Scientist: A phenylalanine sits on a loop just past the end of a helix, at the site the binder covers on our target, a type II toxin-antitoxin system RelE/ParE family toxin from Parabacteroides.

The target sequence is: MEIRSSKLFKQQVTDLVCYLKVTFGKRIAFRVKSEIEKKVFLLKLFPNMGTVEPLLEEEPLVYRYLVIKHNKILYTVEENYIFIHLLWDCRQDPGHLMELIKDVD

The starting minibinder, 93 residues long, is: SRNFSPEDREILRKLRATIIKYNLDFKMSVLVSFGYAKAYGIPGAQEMLDWALREIDDMTEEEVIRTARRRLRGHPRIRRLFDSFLEIYRETQ

Predicted complex (target, then binder):
């Protein structure tokens, strides 16, 4: 199944990796980037492996997530592709997630 | 010649097809192996997938095999499958 991702997700991954590199060094940053890439690849084979996101149960789409550290990779399974909406830091206010998802292109 | 259940044989068939389709290297093949085992609900598979995702990037092939076998003590079904995963990877090279 094809993977597509939002511009927001791509920017968030870039920002996270840069932050980790500055804060914890390139080894930790590279490991996290590699784990993200591998989890996204696994979605090609296992589209429904992610947990349904209870915070978005009122939305028309069924949002699922995979966990990496304190982050969720939030995605939906569309008819012919998987769409990755955003990378969510679970330490943030849950209300912000609901606002952020509305602005994903 | 191993006597695997129909379910385990299906896992091995899917793994072989996936390695060939995507030309997977060793580390991705290990991850996908545990991904299939988890999808079929095999005991121990979730822990092994989580471990592999976190740790194997910095390991040699020998370290991955040795560490995986140690961690799979007490999980005979997935340990037996893991030996077959390794055999399949080598046959596809």
């Amino acid at each position: 199944m094809e993977i597509r991702s939002s511009k927001l997700f791509k920017q968030q991954v870039t920002d996270l990796v840069c932050y980790l590199k500055v804060t914890f060094g390139k080894r930790i940053a590279f490991r996290v980037k590699s784990e993200i890439e591998k989890k996204v690849f696994l979605l090609k084979l296992f589209p429904n492996m992610g947990t349904v996101e209870p915070l978005l149960e009122e939305e028309p789409l069924v949002y699922r997530y995979l966990v990496i550290k304190h982050n969720k990779i939030l995605y939906t399974v569309e008819e012919n592709y998987i769409f990755i909406h955003l990378l969510w830091d679970c330490r943030q206010d849950p209300g912000h997630l609901m606002e952020l998802i509305k602005d994903v292109d | 010649s191993r006597n695997f259940s129909p379910e385990d044989r299906e896992i091995l068939r899917k793994l072989r097809a996936t390695i060939i389709k995507y030309n997977l290297d060793f580390k991705m093949s290990v991850l996908v192996s545990f991904g299939y085992a988890k999808a079929y609900g095999i005991p121990g598979a979730q822990e092994m997938l989580d471990w592999a995702l976190r740790e194997i990037d910095d390991m040699t092939e020998e370290e991955v095999i040795r560490t995986a076998r140690r961690r799979l003590r007490g999980h005979p079904r997935i340990r037996r499958l893991f030996d077959s995963f390794l055999e399949i990877y080598r046959e596809t090279q």

How do they meet?

Colleague: Every structure and change in binding here is computed, with none measured experimentally. That phenylalanine is target Phe46, and binder Tyr36 rests against it. Along the target helix, binder Thr18 and Val32 meet Leu45, while binder Tyr22, Leu24 and Met28 gather around Phe41. Farther along, binder Asp58 forms a salt bridge with target Arg31. Each design makes replacements in the best binder so far, which we call the reference.

Scientist: The first design combines Tyr22Trp and Leu53Tyr. Tyr22, in binder helix 1, touches target Phe41, and Leu53, in helix 3, touches target Lys39. What happens?

Colleague: Predicted binding is much weaker, and the binder has no reliable placement. Both side chains grow, so crowding is plausible, but their effects can't be separated.

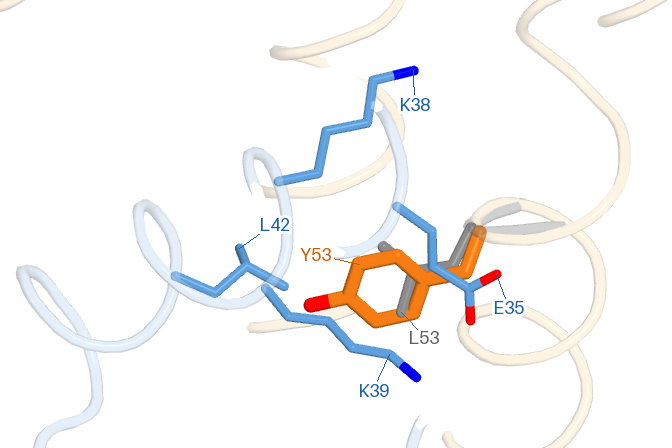
Leu53Tyr overlaid on the reference pose, with the old side chain gray, the new one orange, and target Glu35, Lys38, Lys39 and Leu42 blue. The close-ups each come from a single predicted structure, whose polar contacts are dashed; only those that persist from model to model count as bonds in the text.

Scientist: What about Lys38Gln? The binder's own Lys38, in helix 2, just grazes target Met49.

Colleague: The modelled interaction is about the same, so the reference stands. Glutamine finds no lasting contact, which suggests that the positive charge here contributes little.

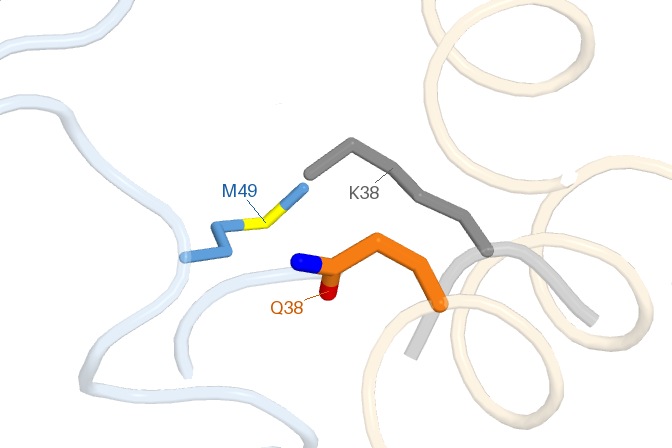
Binder Lys38Gln beside target Met49.

Scientist: Met28, in binder helix 2, lies against target Lys38 and Phe41. How does Met28Phe fare with Leu53Arg, which replaces the leucine on target Lys39?

Colleague: That design is predicted to bind far worse, with no dependable pose. A rigid ring may not fit where flexible methionine does, or arginine may be repelled by the target's lysines.

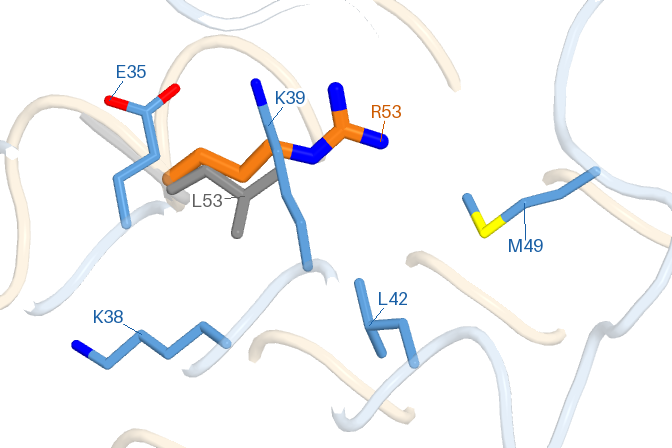
Leu53Arg overlaid on the reference pose, with target Glu35, Lys38, Lys39, Leu42 and Met49.

Scientist: Leu24Gly and Asp57Met both fall in binder loops. Leu24 rests on target Phe41, and Asp57 brushes target Lys38. What follows?

Colleague: The modelled interaction gets weaker. Met57 reaches target Glu35, but Gly24 holds no contact, and binder Met28 and Val32 lose target Phe41 and Leu45, respectively. Removing the leucine may loosen that hydrophobic cluster, though Asp57Met could contribute too.

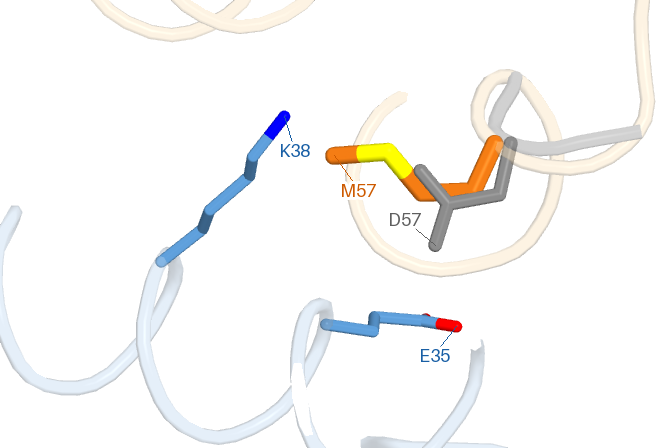
Asp57Met near target Glu35 and Lys38, with the old binder overlaid on the new pose.

Scientist: And Arg54Glu, in binder helix 3, where the arginine has no consistent partner on the target?

Colleague: Predicted binding is essentially unchanged, and the replacement isn't kept. The glutamate only skims target Glu35, perhaps too lightly for the charge reversal to matter.

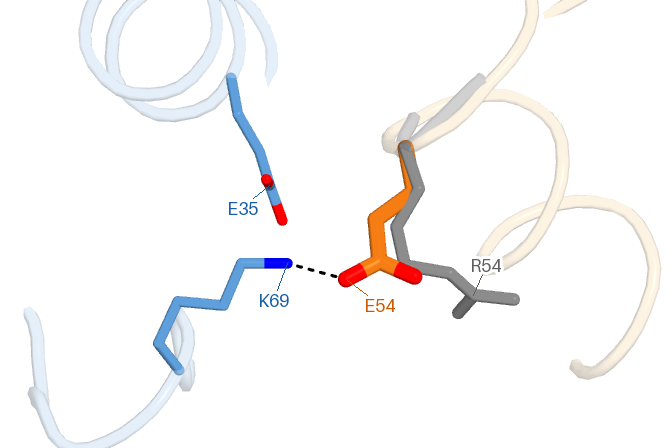
Arg54Glu with target Glu35 and Lys69.

Scientist: What does Leu53Phe do, again replacing the leucine against target Lys39?

Colleague: The modelled interaction gets stronger, and this design becomes the reference. Phe53 lies against target Lys38, Lys39 and Leu42. Lysine is charged only at its tip, so the carbon stems of these lysines, together with the leucine, probably offer a nonpolar surface that a broad ring covers well.

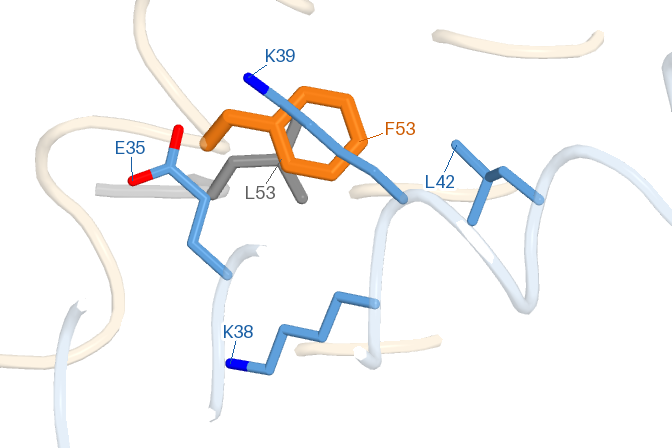
Leu53Phe with target Glu35, Lys38, Lys39 and Leu42.

Scientist: Take Tyr36Phe with Phe53Gln. Tyr36, in binder helix 2, sits on target Phe46, and Phe53 has the contacts you just described.

Colleague: Predicted binding is far weaker. Phe36 still meets target Phe46, but the binder shifts, losing its Thr18 contact with target Leu45 and its Leu24 and Met28 contacts with target Phe41. Gln53 touches target Leu66 and hydrogen bonds to target Thr51 and the Val67 backbone. Those bonds apparently don't replace the lost packing, although neither replacement is isolated.

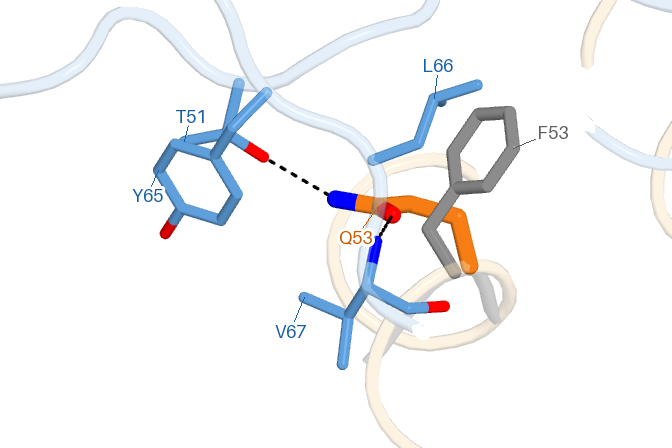
Phe53Gln near target Thr51, Tyr65, Leu66 and Val67, with the old binder overlaid on the new pose.

Scientist: Val32, in binder helix 2, touches target Leu45. What if Val32Ala accompanies Phe53Tyr, at the ring covering the target's lysines?

Colleague: The design is predicted to bind much worse. In a shifted pose, Ala32 only grazes target Leu42 and Phe46. Tyr53 meets target Lys39, Met49 and Leu66, with a backbone hydrogen bond to Lys39. Binder Asp25 gains a salt bridge with target Lys38, but the same Leu45 and Phe41 contacts disappear. The smaller alanine, the added hydroxyl or both could be responsible.

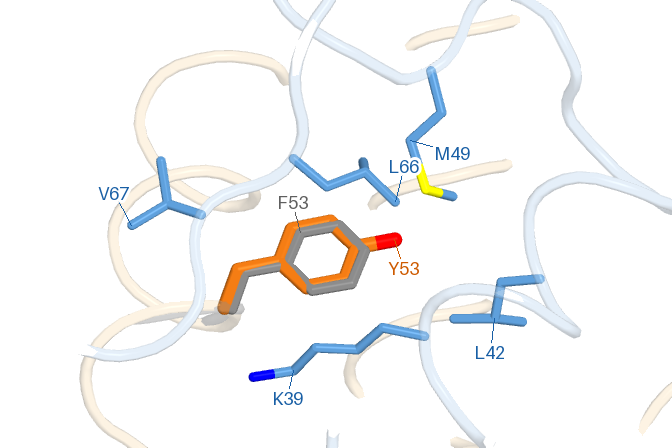
Phe53Tyr near target Lys39, Leu42, Met49, Leu66 and Val67, with the old binder overlaid on the new pose.

Scientist: How about Gly35Lys with Tyr36Phe? In binder helix 2, Gly35 lightly contacts target Phe46, and Tyr36 leans on it.

Colleague: The modelled interaction gets much weaker, and no trustworthy pose emerges. There may be no room for lysine where glycine approaches the target's ring, though losing the tyrosine hydroxyl could also matter.

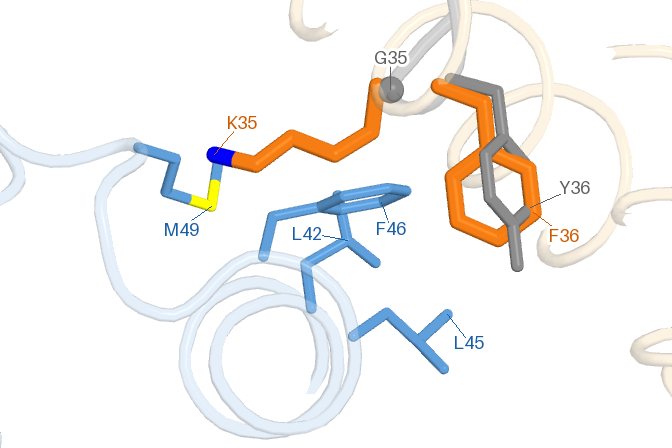
Gly35Lys and Tyr36Phe overlaid on the reference pose, with target Leu42, Leu45, Phe46 and Met49.

Scientist: Binder Ala39, a turn farther along, also touches target Phe46. What comes of Ala39Met plus Phe53Gln, at the ring on target Lys38, Lys39 and Leu42?

Colleague: Much weaker predicted binding. Met39 keeps target Phe46, while Gln53 touches target Leu66 and makes backbone-mediated hydrogen bonds with target Lys39 and Val67. The binder slides, and its Thr18, Leu24 and Leu31 lose their partners. Both Gln53 designs shift, which hints that the phenylalanine helps hold the binder in register.

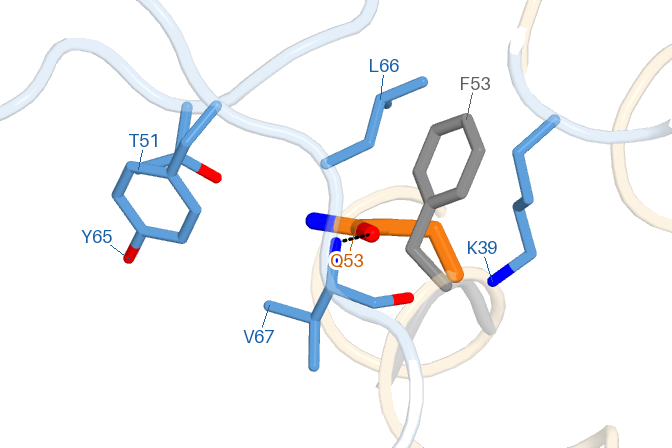
Phe53Gln near target Lys39, Thr51, Tyr65, Leu66 and Val67, with the old binder overlaid on the new pose.

Scientist: And Lys38Tyr, at the binder lysine that grazes target Met49?

Colleague: It is predicted to bind worse. Tyrosine settles against target Met49 and hydrogen bonds to the target's Asn48 backbone. However, binder Leu24 leaves target Phe41, binder Leu31 leaves target Lys38, and the salt bridge to target Arg31 breaks. Accommodating a ring at this edge may cost better contacts elsewhere.

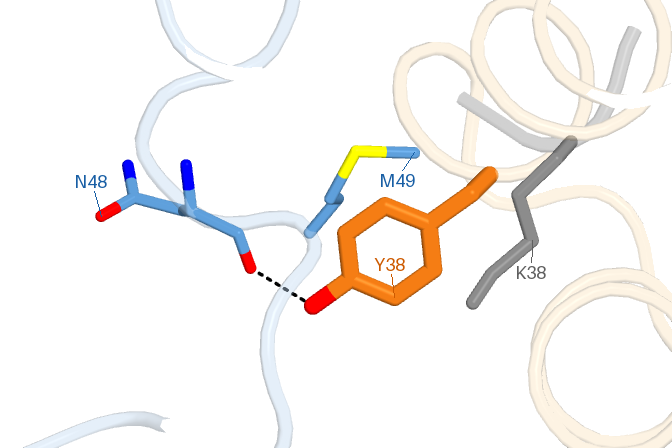
Binder Lys38Tyr with target Asn48 and Met49.

Scientist: What about Asn3His, in a loop near the binder's amino terminus that has no stable target contact?

Colleague: The modelled interaction holds level, and the reference stays. Histidine doesn't engage the target either, presumably because it is too far away.

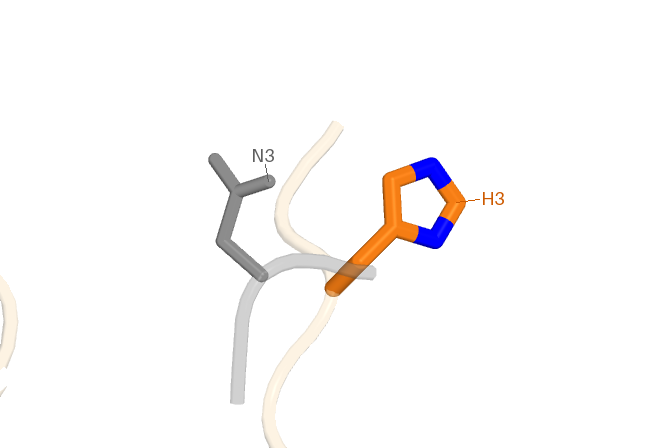
Asn3His, with no target residue close enough to draw.

Scientist: Gln46Arg and Trp51Ala both lie in binder helix 3, and neither original residue keeps contact with the target. How does that design do?

Colleague: Predicted binding is stronger, so both replacements join Phe53 in the reference. Neither new residue makes a steady contact, so the contacts don't explain the gain, and we can't tell which replacement is responsible.

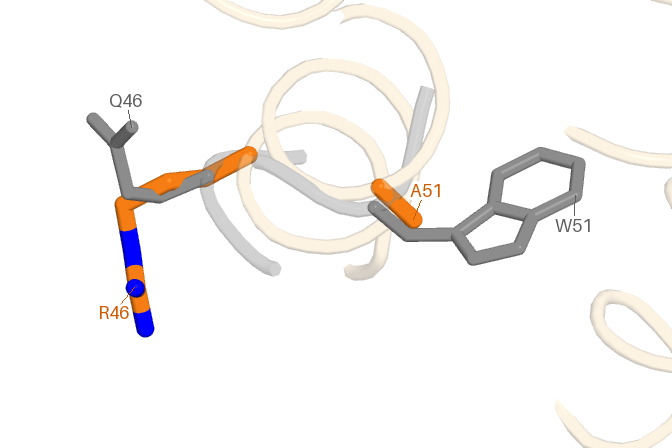
Gln46Arg and Trp51Ala, with no target residue close enough to draw.

Scientist: In this reference, binder Arg54 makes a backbone hydrogen bond to target Arg31, while binder Phe4, in a loop, has no regular target partner. What do Phe4Leu and Arg54Lys do?

Colleague: The modelled interaction gets far weaker, leaving the binder's position uncertain. The contacts offer little explanation, since lysine keeps both the charge and the backbone, and glutamate is tolerated there in the starting design. Phe4 might support the binder's own fold.

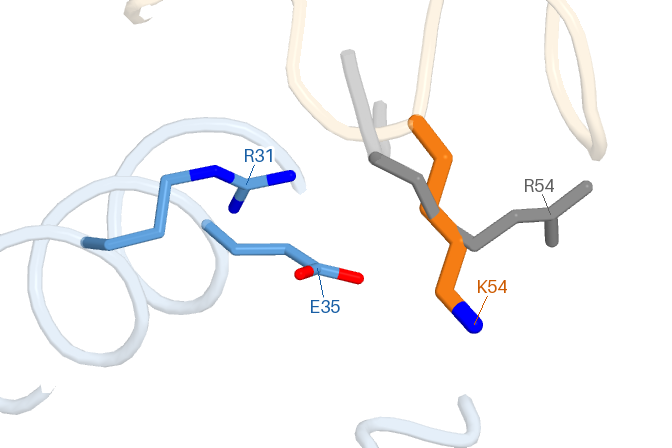
Arg54Lys overlaid on the reference pose, with target Arg31 and Glu35.

Scientist: Consider Lys38Arg with Asp58Pro. Binder Lys38 skims target Met49, and Asp58, in a loop, forms the salt bridge with target Arg31.

Colleague: That pair is predicted to bind much worse. The binder adopts a different pose, with Arg38 hydrogen bonding to the backbone of target Leu45 and Pro58 holding no contact. Proline removes the charge and restricts the loop, a plausible cause, but arginine may also help redirect the binder.

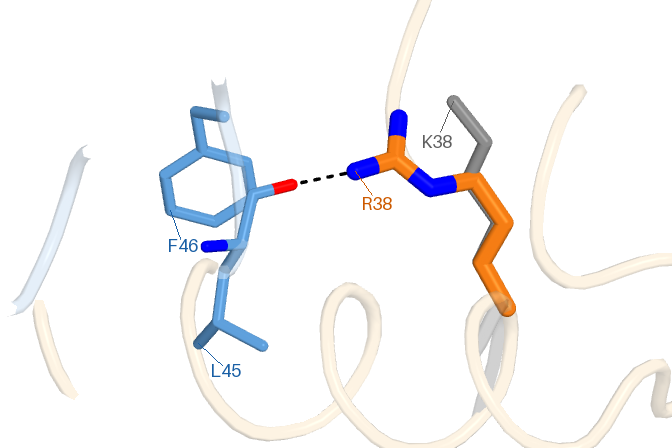
Binder Lys38Arg near target Leu45 and Phe46, with the old binder overlaid on the new pose.

Scientist: In that binder loop, Ile56 brushes target Lys38. Asp57 now rests on target Arg31, hydrogen bonds to target Ser34 and forms a salt bridge with target Lys38. What about Ile56Ala with Asp57Leu?

Colleague: Predicted binding is much weaker, with no reliable arrangement of the complex. Leucine can supply neither the hydrogen bond nor the charge, which probably matters on this polar stretch. Trimming Ile56 may add to the loss.

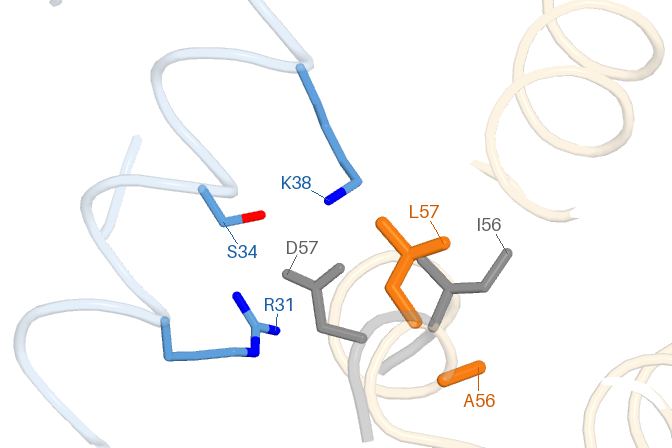
Asp57Leu and Ile56Ala overlaid on the reference pose, with target Arg31, Ser34 and Lys38.

Scientist: Binder Phe53 now touches target Met49 as well as Lys38, Lys39 and Leu42. What happens with Phe53Pro?

Colleague: The modelled interaction gets far weaker, and the binder can't be placed with confidence. Proline removes the ring and lacks the backbone amide hydrogen that helices use, so it may damage both the packing and helix 3.

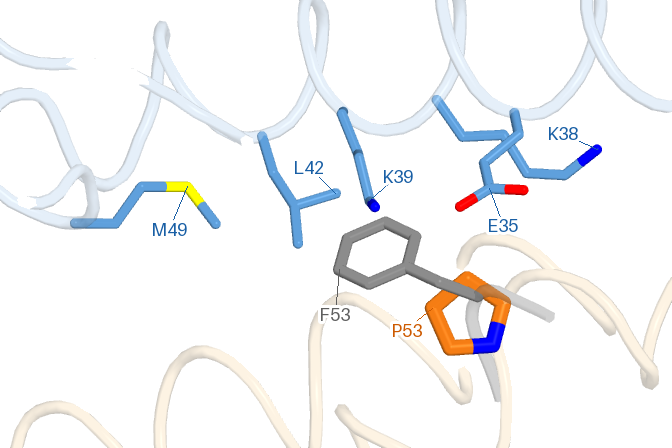
Phe53Pro overlaid on the reference pose, with target Glu35, Lys38, Lys39, Leu42 and Met49.

Scientist: And Tyr36Met with Phe53Thr, replacing the tyrosine on target Phe46 and that same ring?

Colleague: This design is predicted to bind far worse. Met36 still meets target Phe46, but Thr53 reaches only target Lys39, through packing and a backbone hydrogen bond. Binder Met28 and Leu31 pick up target Leu42, while binder Thr18 and Ala39 lose target Leu45 and Phe46, respectively. Threonine is probably too small and polar to stand in for the ring, though Met36 may share the blame.

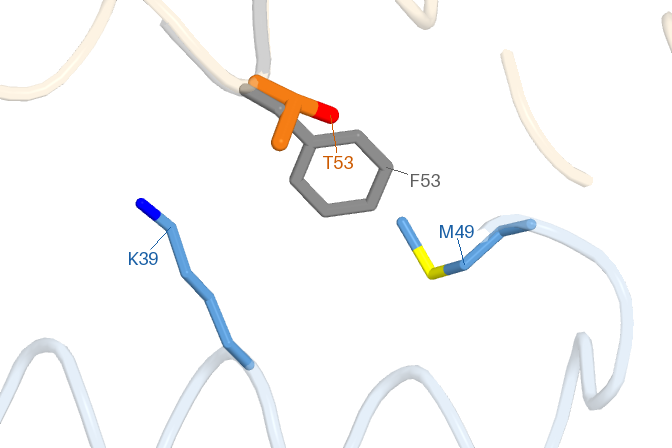
Phe53Thr near target Lys39 and Met49, with the old binder overlaid on the new pose.

Scientist: Which design comes out best overall?

Colleague: The one carrying Leu53Phe, Gln46Arg and Trp51Ala. It is predicted to bind far better than the starting design, and its interface is modelled with confidence.

Its sequence is: SRNFSPEDREILRKLRATIIKYNLDFKMSVLVSFGYAKAYGIPGAREMLDAAFREIDDMTEEEVIRTARRRLRGHPRIRRLFDSFLEIYRETQ

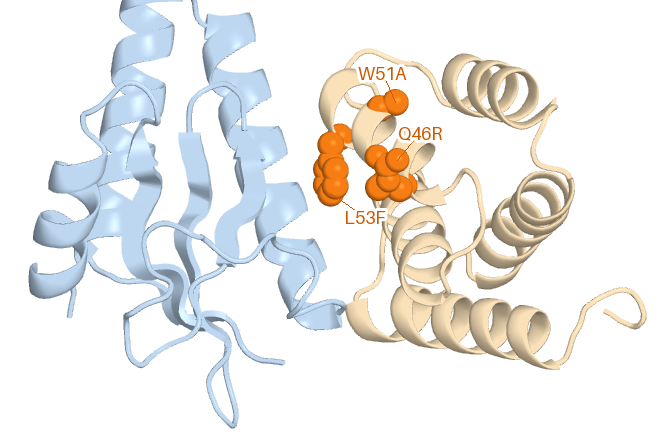
The whole final complex, with the target pale blue, the binder pale orange, and side chains that differ from the start as orange spheres.

Scientist: So what does this target want from a binder?

Colleague: The predictions favor phenylalanine at binder position 53, spread across target Lys38, Lys39, Leu42 and Met49. They also favor keeping the largely nonpolar face beside it: binder Tyr22, Leu24 and Met28 around target Phe41, binder Thr18 and Val32 on target Leu45, and binder Tyr36 and Ala39 on target Phe46. Binder Leu31 and Leu49 complete it at target Lys38 and Leu42. At the polar end, they favor the acidic binder residues Asp57 and Asp58, facing target Arg31, Ser34 and Lys38.

They disfavor proline at binder position 53 and tyrosine at binder position 38. Less certainly, because the evidence comes from paired replacements, they argue against polar or charged side chains at 53, tyrosine included, against a long side chain at 35, and against shrinking Leu24 or Val32 or removing either loop aspartate. New hydrogen bonds bring no predicted gain in these designs when the existing packing is lost along the way.